The target was the probable Fe(2+)-trafficking protein of Salmonella paratyphi B.

Target sequence (residues unprefixed): MSRTIFCTYLQRDAEGQDFQLYPGELGKRIYNEISKDAWAQWQHKQTMLINEKKLNMMNAEHRKLLEQEMVSFLFEGKDVHIEGYTPEDKK

Starting antibody Fv (heavy chain H:, light chain L:, each numbered sequentially): VH: QVQLQQSGPRLVRPSQTLSLTCAISGDSVTSFRSRWSWIRQSPSRGLEWLGRTFILGKVENDYAVSVKSRITVNPDTSRNQFTLQLNSVTPEDTALYYCARSDRESKSLAFDYWGQGTLVTVSS VL: QSALTQPASVSGSPGQSITISCTGTSSDSDYMSYVSWYQQHPDKAPKVLLYDLSKRPSGVSSRFSGSKSGNTASLTISGLQAEDQADYHCSSRSSTELLVFGGGTKLTVL

Modelled complex:
Amino acid sequence: MSRTIFCTYLQRDAEGQDFQLYPGELGKRIYNEISKDAWAQWQHKQTMLINEKKLNMMNAEHRKLLEQEMVSFLFEGKDVHIEGYTPEDKK
Amino acid sequence: QVQLQQSGPRLVRPSQTLSLTCAISGDSVTSFRSRWSWIRQSPSRGLEWLGRTFILGKVENDYAVSVKSRITVNPDTSRNQFTLQLNSVTPEDTALYYCARSDRESKSLAFDYWGQGTLVTVSS
Amino acid sequence: QSALTQPASVSGSPGQSITISCTGTSSDSDYMSYVSWYQQHPDKAPKVLLYDLSKRPSGVSSRFSGSKSGNTASLTISGLQAEDQADYHCSSRSSTELLVFGGGTKLTVL
Repeated sequence: MSRTIFCTYLQRDAEGQDFQLYPGELGKRIYNEISKDAWAQWQHKQTMLINEKKLNMMNAEHRKLLEQEMVSFLFEGKDVHIEGYTPEDKK
Repeated sequence: QVQLQQSGPRLVRPSQTLSLTCAISGDSVTSFRSRWSWIRQSPSRGLEWLGRTFILGKVENDYAVSVKSRITVNPDTSRNQFTLQLNSVTPEDTALYYCARSDRESKSLAFDYWGQGTLVTVSS
Repeated sequence: QSALTQPASVSGSPGQSITISCTGTSSDSDYMSYVSWYQQHPDKAPKVLLYDLSKRPSGVSSRFSGSKSGNTASLTISGLQAEDQADYHCSSRSSTELLVFGGGTKLTVL
């Protein structure tokens, strides 16, 4: 049975995640406030960030950086910019 | 200072498509924080939210149930504007049409900037 | 159908306090924590007075305050002035629409 939540990122009712996928208090906030669609949009952005900045997920500082970018993207209304990258359709 | 400038008054015949434009200055239609709505006002129905567009990881749209089969709202990044198309209009679509902005920070989805309004008359 | 009910008109004298109500359905009680209020003078676009129930944007007088009880949000205008004569609209999210407006309230200052 799907859950309907008010997604803070989309600012509309949307399908919530089935389970808390991210650990800790932040994970609880994501479970309560971030829809499946919003999470998918972050996952795509995260992949771009990892590739462009050559992040190593074994590196704790890189994981902390990604977590800070995740919070900015999902909750603070900031598009996460990859240094030196400009989307072609916005030039 | 954010300003929203709307196209001028329209006279439209029944069954035609209403098209309106809202030009943005002091902000960007691509802003990750801004949401761009159309709202109309008539004596019989008061204020009605019609729909919105905004750009996050992709273009997002939401439309009011009453018009969702006939409405399209699109951003135009090259001209820093957004548009309304309302198909198959009837005299009941006669109203004063506003464009408006909301900021993602507002949980009530409040409109902090409004265009000047465009009077639309649907008549034969 | 309007999910938000406002009185059609209210009146008051200069210096008085008045309250304008905005009532949702019982299914909307959580949404009534996130009401916005707009003032609209004749021939002008609406102007936001309050958002998120009780927050005032910069430049809005502290004479305007917002609150709720149950399914009813209230706009209170203290120290009523002639220029407060206008239409007042509430809005909120609802279970069936992203955003709905009340029918509006005409305030007359006598």

All structures and outcomes here were computed from models of the binding interface, and none was measured.

## Variant 1

H:R104H and H:L109T altered CDR-H3 of the starting design, the first parent. H:R104 had hydrogen-bonded to Q11 and the F75 backbone and lain against E76 and G77, while H:L109 touched Q11. Predicted binding versus the parent was weaker.

H:H104 kept the Q11 bond and reached Y9, but H:T109 made no lasting contact, and H:R33 and H:R35 lost hydrogen bonds. Reduced contact around Q11 may have contributed, though neither swap was isolated.

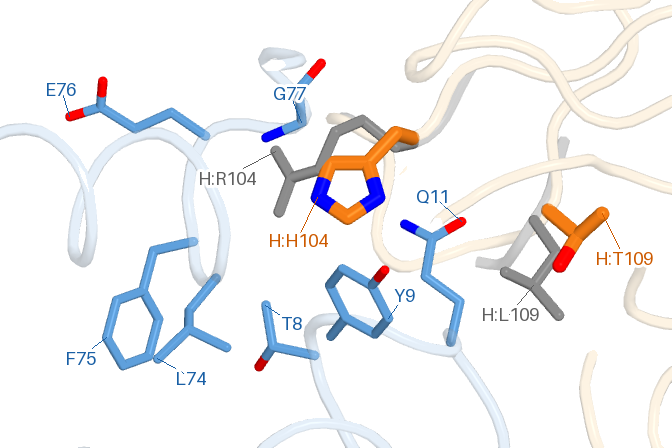
H:R104H and H:L109T near Y9, Q11 and G77, with old side chains gray, new ones orange and target residues blue. Only one of the repeated predictions is pictured each time, with dashes for its possible hydrogen bonds; the text goes by what most predictions agree on, which may be fewer bonds.

## Variant 2

H:E60Y was paired with L:Y31K. H:E60 had touched L10, formed a salt bridge with R12 and bonded to Q41, but sat near the negative D37; L:Y31 only grazed D13. Engineered into the parent, the swaps roughly preserved predicted binding and were not kept.

H:Y60 lay against L10, R12 and D37 and hydrogen-bonded to D37 and Q41. Relief of charge repulsion may have offset the loss of the salt bridge and of bonds from H:R33 and H:R35.

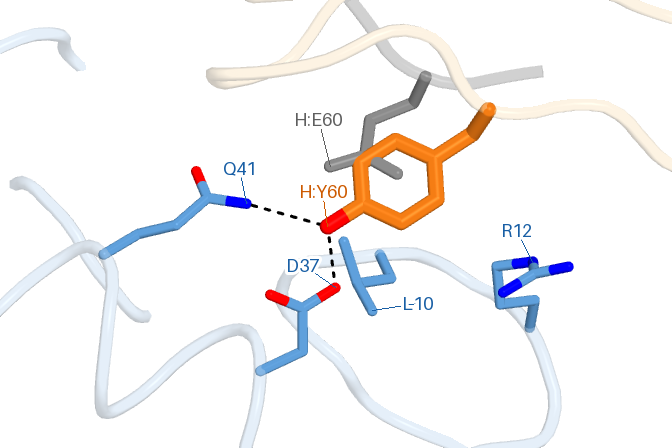
H:E60Y beside L10, R12, D37 and Q41.

## Variant 3

H:G57S came with H:R104I. The H:G57 backbone had bonded to Y9 and Q41, and H:R104 had contacted Q11 and F75 through G77. Against the parent, the pair was predicted to make a better binder, and it was carried forward.

H:S57 both bonded to Q41 and rested against it. H:I104 kept the backbone bond to Q11 while packing against Q11 and G77. A closer fit around these two glutamines plausibly outweighed losses that included the salt bridge from H:K58 to D37.

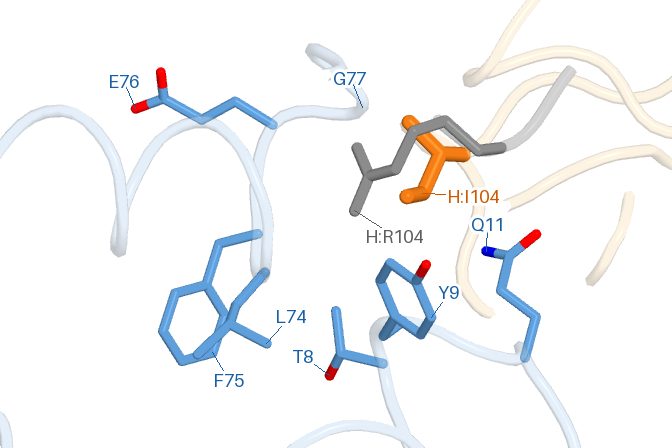
H:R104I with Q11, F75, E76 and G77.

## Variant 4

H:F54D and L:L98D replaced hydrophobic side chains that had rested on L10 and R12, respectively. According to the prediction, they made the binder far worse at holding the target.

No reliable binding arrangement emerged, so new contacts could not be assigned. Aspartate is short and costly to strip of water, which may make it a poor substitute at packing positions, even near a positive residue such as R12.

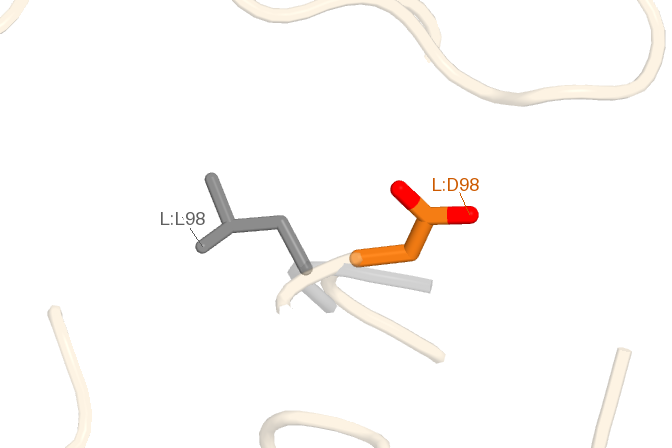
L:L98D, with the parent laid onto the new pose and no target residue close enough to draw.

## Variant 5

H:F32G and H:L56R changed two residues that touched Y9. The H:F32 ring had also covered F73, G77, K78 and D79. The model suggested higher affinity than before, and this variant became the parent.

H:G32 only brushed the target, whereas H:R56 stretched along Y9 and G77, bonded to the F73 backbone and formed a salt bridge with D79. Removing the ring may have opened this patch to the arginine, so the swaps could have worked together.

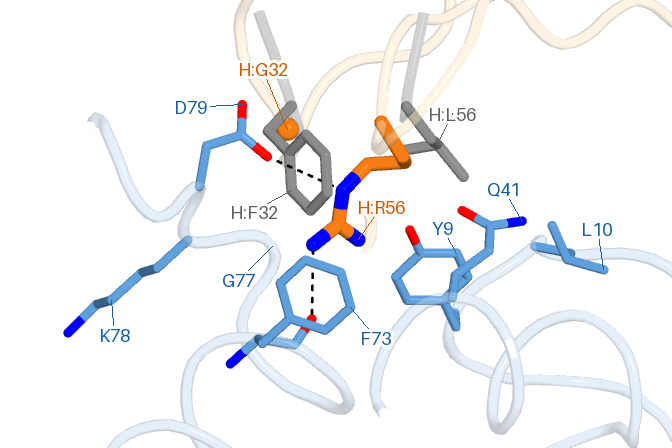
H:L56R and H:F32G near Y9, F73, G77 and D79.

## Variant 6

H:F54L and H:V59L changed residues that had lain against L10 and D89, respectively. With these swaps, the binder was predicted to bind less strongly, though with some doubt, and the parent stayed.

H:L54 still touched L10, but H:L59 had no stable contact, and H:R33 and H:R35 lost their bonds to the target backbone. Even conservative CDR-H2 swaps may therefore have disturbed neighbouring CDR-H1.

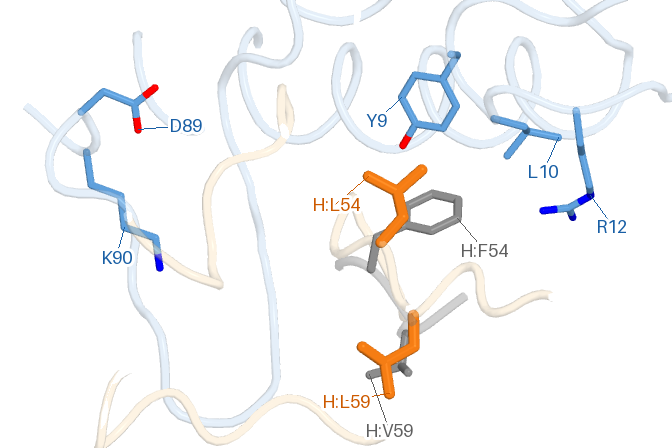
H:F54L and H:V59L with L10, R12 and D89.

## Variant 7

H:R35H and H:V59H introduced two histidines. H:R35 had bonded to the Y9 backbone, and H:V59 had touched D89. Compared with the parent, predicted binding was about equivalent, and neither swap was kept.

The binder shifted, putting H:H35 against Q11 and H:H59 against P87, while H:R56 traded its bond to the F73 backbone for one to the Y9 backbone. The gains and losses apparently cancelled.

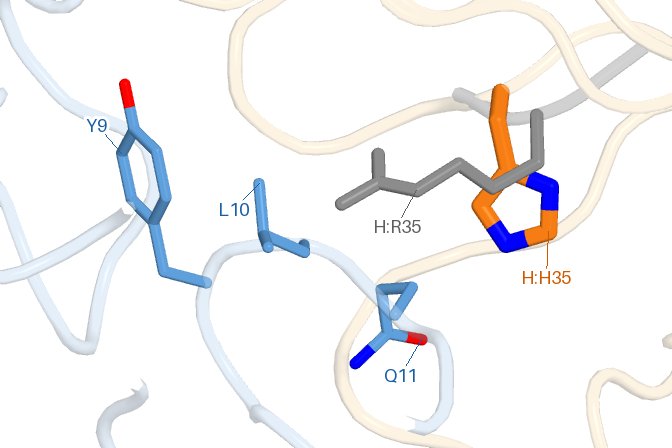
H:R35H beside Y9, L10 and Q11.

## Variant 8

H:R56L was combined with H:I104P. H:R56 had engaged Y9, F73, G77 and D79, and H:I104 had leaned on Q11. Built into the parent, the swaps greatly loosened modelled binding.

H:L56 retained only Y9, while H:P104 still touched Q11 and made a backbone bond to it. Elsewhere, H:R33 lost E76 and G77, and H:F54 lost L10. Proline may have constrained CDR-H3 unfavorably, but its effect could not be separated from removal of the arginine.

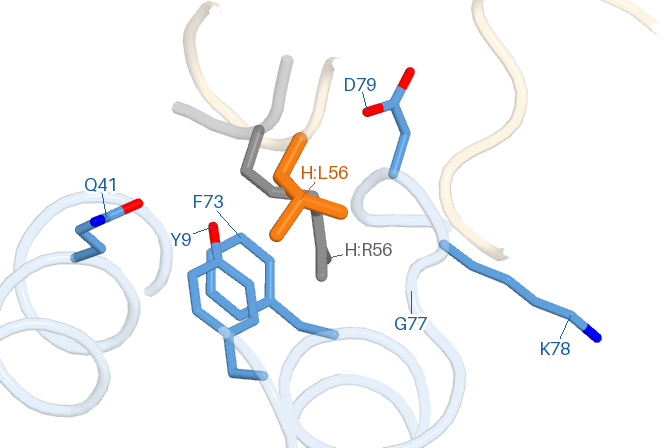
H:R56L near Y9, F73, G77 and D79.

## Variant 9

H:F54Y added a hydroxyl to the ring that touched L10, and H:V59K put a positive charge where valine had met D89. Against the parent, the result was predicted to be a much poorer binder.

The binder moved, H:Y54 settled on R12, and H:K59 found no lasting partner. H:R52 also lost its bond to the L10 backbone. The hydroxyl may have fitted poorly beside L10, and placing lysine near an aspartate did not secure a salt bridge.

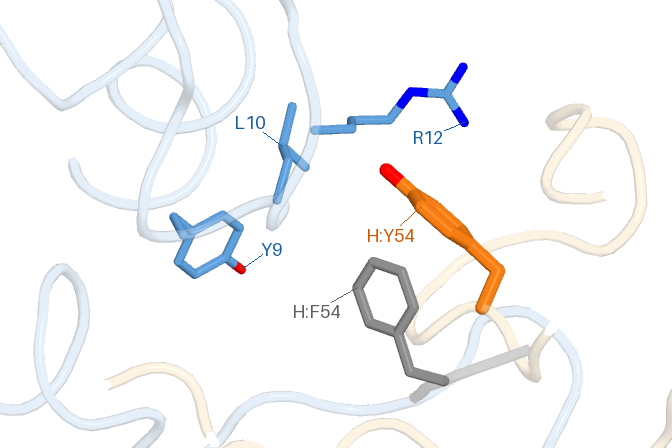
H:F54Y with Y9, L10 and R12.

## Variant 10

H:F54Q came with L:R93L. H:F54 had covered L10, while L:R93 touched F6 and formed a salt bridge with D13. The prediction had this variant holding the target far less well.

H:Q54 bonded to the L10 backbone in place of the packing contact, and L:L93 kept F6 but lost D13. Either loss could have mattered. All four replacements of H:F54 had now accompanied a definite or probable decline, suggesting that phenylalanine suited L10, although each came with another swap.

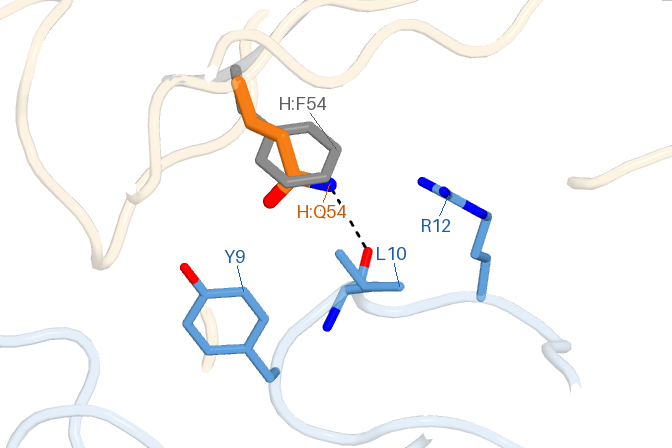
H:F54Q with Y9, L10 and R12.

## Variant 11

H:R56L and H:E60Y were tried together. H:R56 had contacted Y9, F73, G77 and D79; H:E60 had paired with R12 and bonded to Q41 while sitting close to D37. The model put affinity higher than before, and this variant became the parent.

H:L56 nestled against Y9 and V80, and H:Y60 covered L10 while keeping the Q41 bond. The backbones of H:T30 and H:N61 gained bonds to H81 and R12, respectively. Added hydrophobic contact and less repulsion at D37 probably helped. Neither swap had improved its earlier variant, so the benefit seemed to depend on the surrounding residues, and proline became the likelier problem in variant 8.

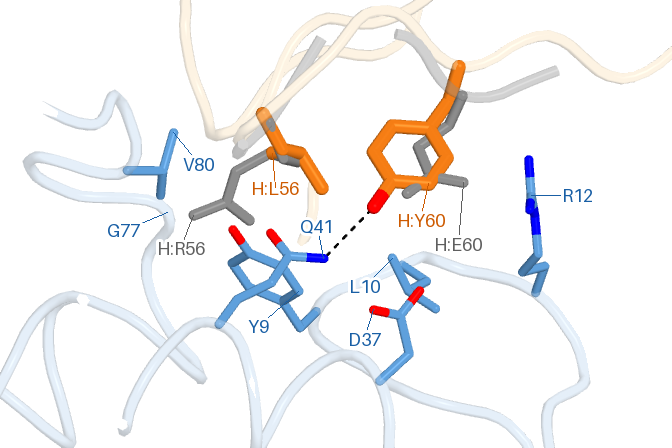
H:R56L and H:E60Y among Y9, L10, D37, Q41 and V80.

## Variant 12

H:T30S and H:S57G trimmed two small side chains. The H:T30 backbone had bonded to H81, and H:S57 had touched and bonded to Q41. Edited this way, the binder was expected to bind far less strongly.

H:S30 had no stable contact, H:G57 merely skimmed D89 and K90, and H:L56 lost V80. Serine may have held CDR-H2 in place through Q41, although the lost H81 bond could also have contributed.

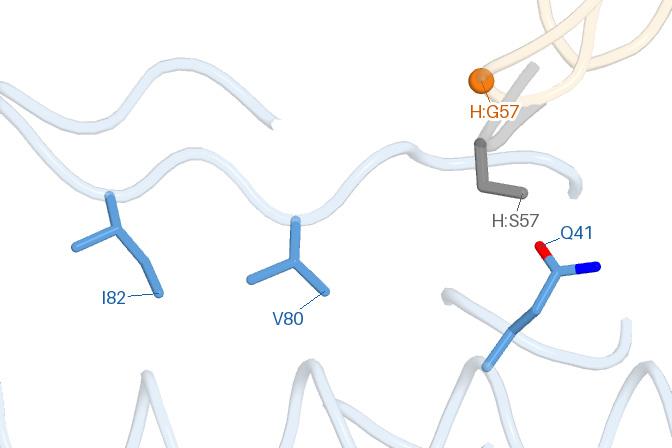
H:S57G near Q41, V80 and I82.

## Variant 13

H:L56V shortened the side chain lying on Y9 and V80, and H:K58W enlarged one that scarcely reached K91. Predicted binding relative to the parent was far weaker.

The model could not place the binder with confidence, so contacts offered no explanation. Valine may have lacked the necessary reach, or tryptophan may have crowded the loop.

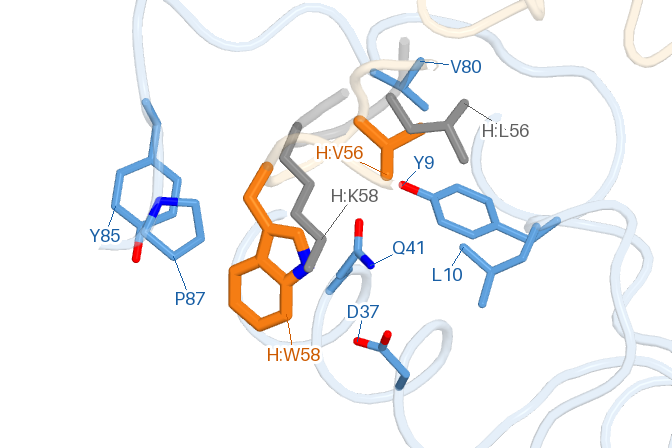
H:L56V and H:K58W with Y9, D37, Q41 and V80.

## Variant 14

H:S57G was paired with L:M32E. H:S57 had engaged Q41, whereas L:M32 had no regular target contact. Introduced into the parent, the swaps sharply loosened predicted binding.

H:G57 only grazed Q41, and L:E32 still had no partner. The binder shifted, losing hydrogen bonds from H:T30, H:R33 and H:R35. This second large decline with H:S57G strengthened the case for serine, without excluding an indirect effect of the new charge.

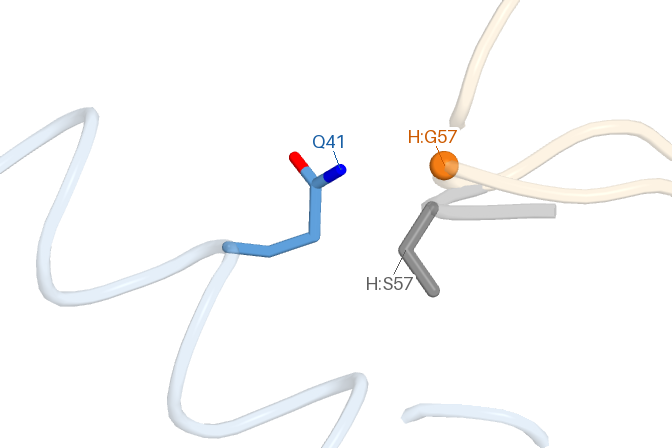
H:S57G beside Q41, with the parent laid onto the new pose.

## Variant 15

H:L56Y and H:S57L enlarged adjacent CDR-H2 residues. H:L56 had rested on Y9 and V80, and H:S57 had bonded to Q41. Set against the parent, the variant was predicted to be a far poorer binder.

No dependable pose was found. A leucine side chain cannot replace serine's hydrogen bond, and the combined bulk may have exceeded the space available.

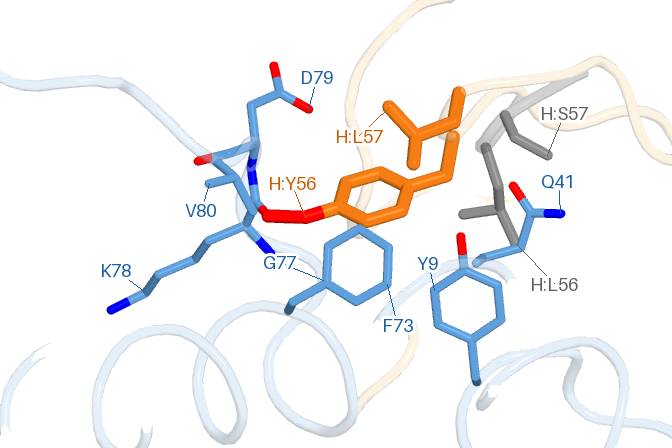
H:L56Y and H:S57L near Y9, Q41, F73 and V80.

## Variant 16

H:K58I came with H:I104R, which restored the starting arginine. H:K58 had only brushed K91, while H:I104 touched T8, Q11 and E76 and bonded to Q11 through its backbone. According to the prediction, the binder became much worse at holding the target.

H:I58 made no lasting contact. H:R104 kept the Q11 bond but reached Y9, G77 and the F73 backbone in a shifted pose, and H:T30, H:R33 and H:R35 lost their hydrogen bonds. The longer side chain may have displaced the binder, though H:K58I could have shared responsibility.

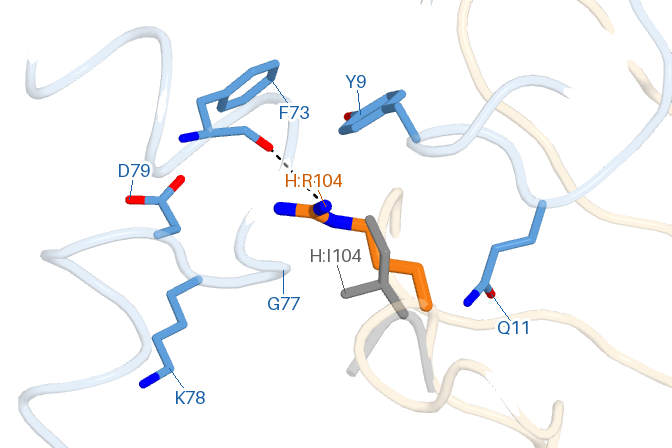
H:I104R near Y9, Q11, F73 and G77, with the parent laid onto the new pose.

## Variant 17

H:R35Y was combined with H:I55S. H:R35 had bonded to the Y9 backbone, and H:I55 had lightly touched V80 and H81. The model suggested that affinity was far lower than before.

The binder's placement was too uncertain for contacts to explain the result. Tyrosine may have fitted badly in place of arginine, or serine may have removed support for CDR-H2.

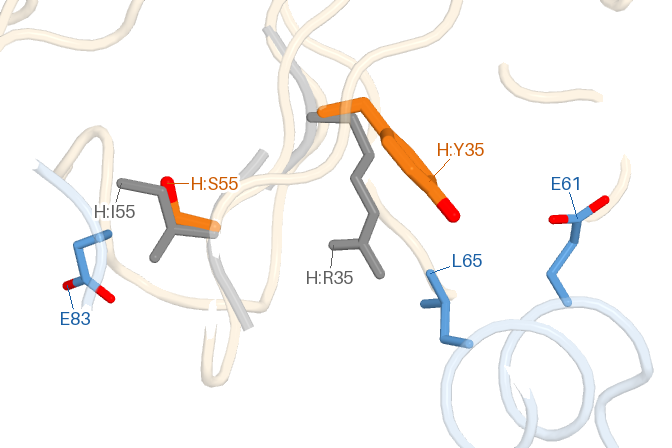
H:R35Y and H:I55S with E61, L65 and E83, the parent laid onto the new pose.

## What the predictions favored

Variant 11 was the best design, with a confidently modelled interface and far better predicted binding than the start. It carried H:F32G, H:G57S, H:E60Y and H:R104I, while H:L56 had returned to its original identity.

Final sequence: VH: QVQLQQSGPRLVRPSQTLSLTCAISGDSVTSGRSRWSWIRQSPSRGLEWLGRTFILSKVYNDYAVSVKSRITVNPDTSRNQFTLQLNSVTPEDTALYYCARSDIESKSLAFDYWGQGTLVTVSS VL: QSALTQPASVSGSPGQSITISCTGTSSDSDYMSYVSWYQQHPDKAPKVLLYDLSKRPSGVSSRFSGSKSGNTASLTISGLQAEDQADYHCSSRSSTELLVFGGGTKLTVL

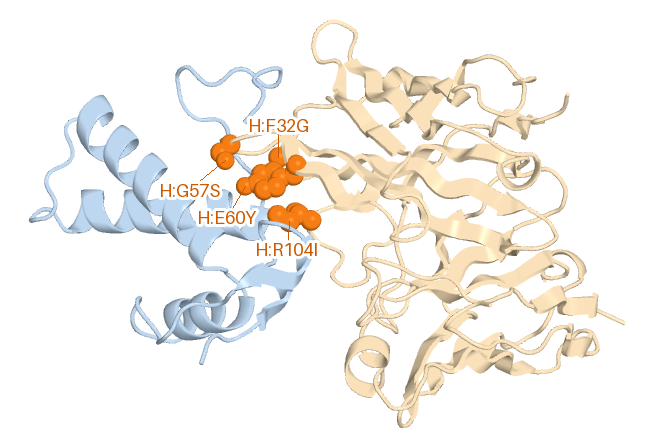
The final complex, with the target pale blue, the binder pale orange and side chains that differ from the start as orange spheres.

The interface centred on T8 through R12, supported by Q41, E76, V80 and H81. Because swaps always came in pairs, preferences at single positions remained inferences. The predictions favored aliphatic side chains at H:I104, against T8, Q11 and E76, and at H:L56, against Y9 and V80, where arginine had also served in an earlier parent. At Q41 they favored uncharged hydrogen-bonding partners: the small H:S57, and H:Y60, whose ring also covered L10.

Around this core, H:R33, H:R35 and H:R52 bonded to the target backbone, and H:T30 bonded to H81. R12 was held by the acidic H:D62, the H:N61 backbone and L:L98, while H:L109 touched Q11 and L:R93 touched F6.

The predictions argued against replacing H:F54, returning H:S57 to glycine, adding large rings at H:L56 or H:K58, and changing H:I104 to proline or arginine. They also favored keeping existing hydrophobic contacts over adding a charge merely because an opposite one lay nearby.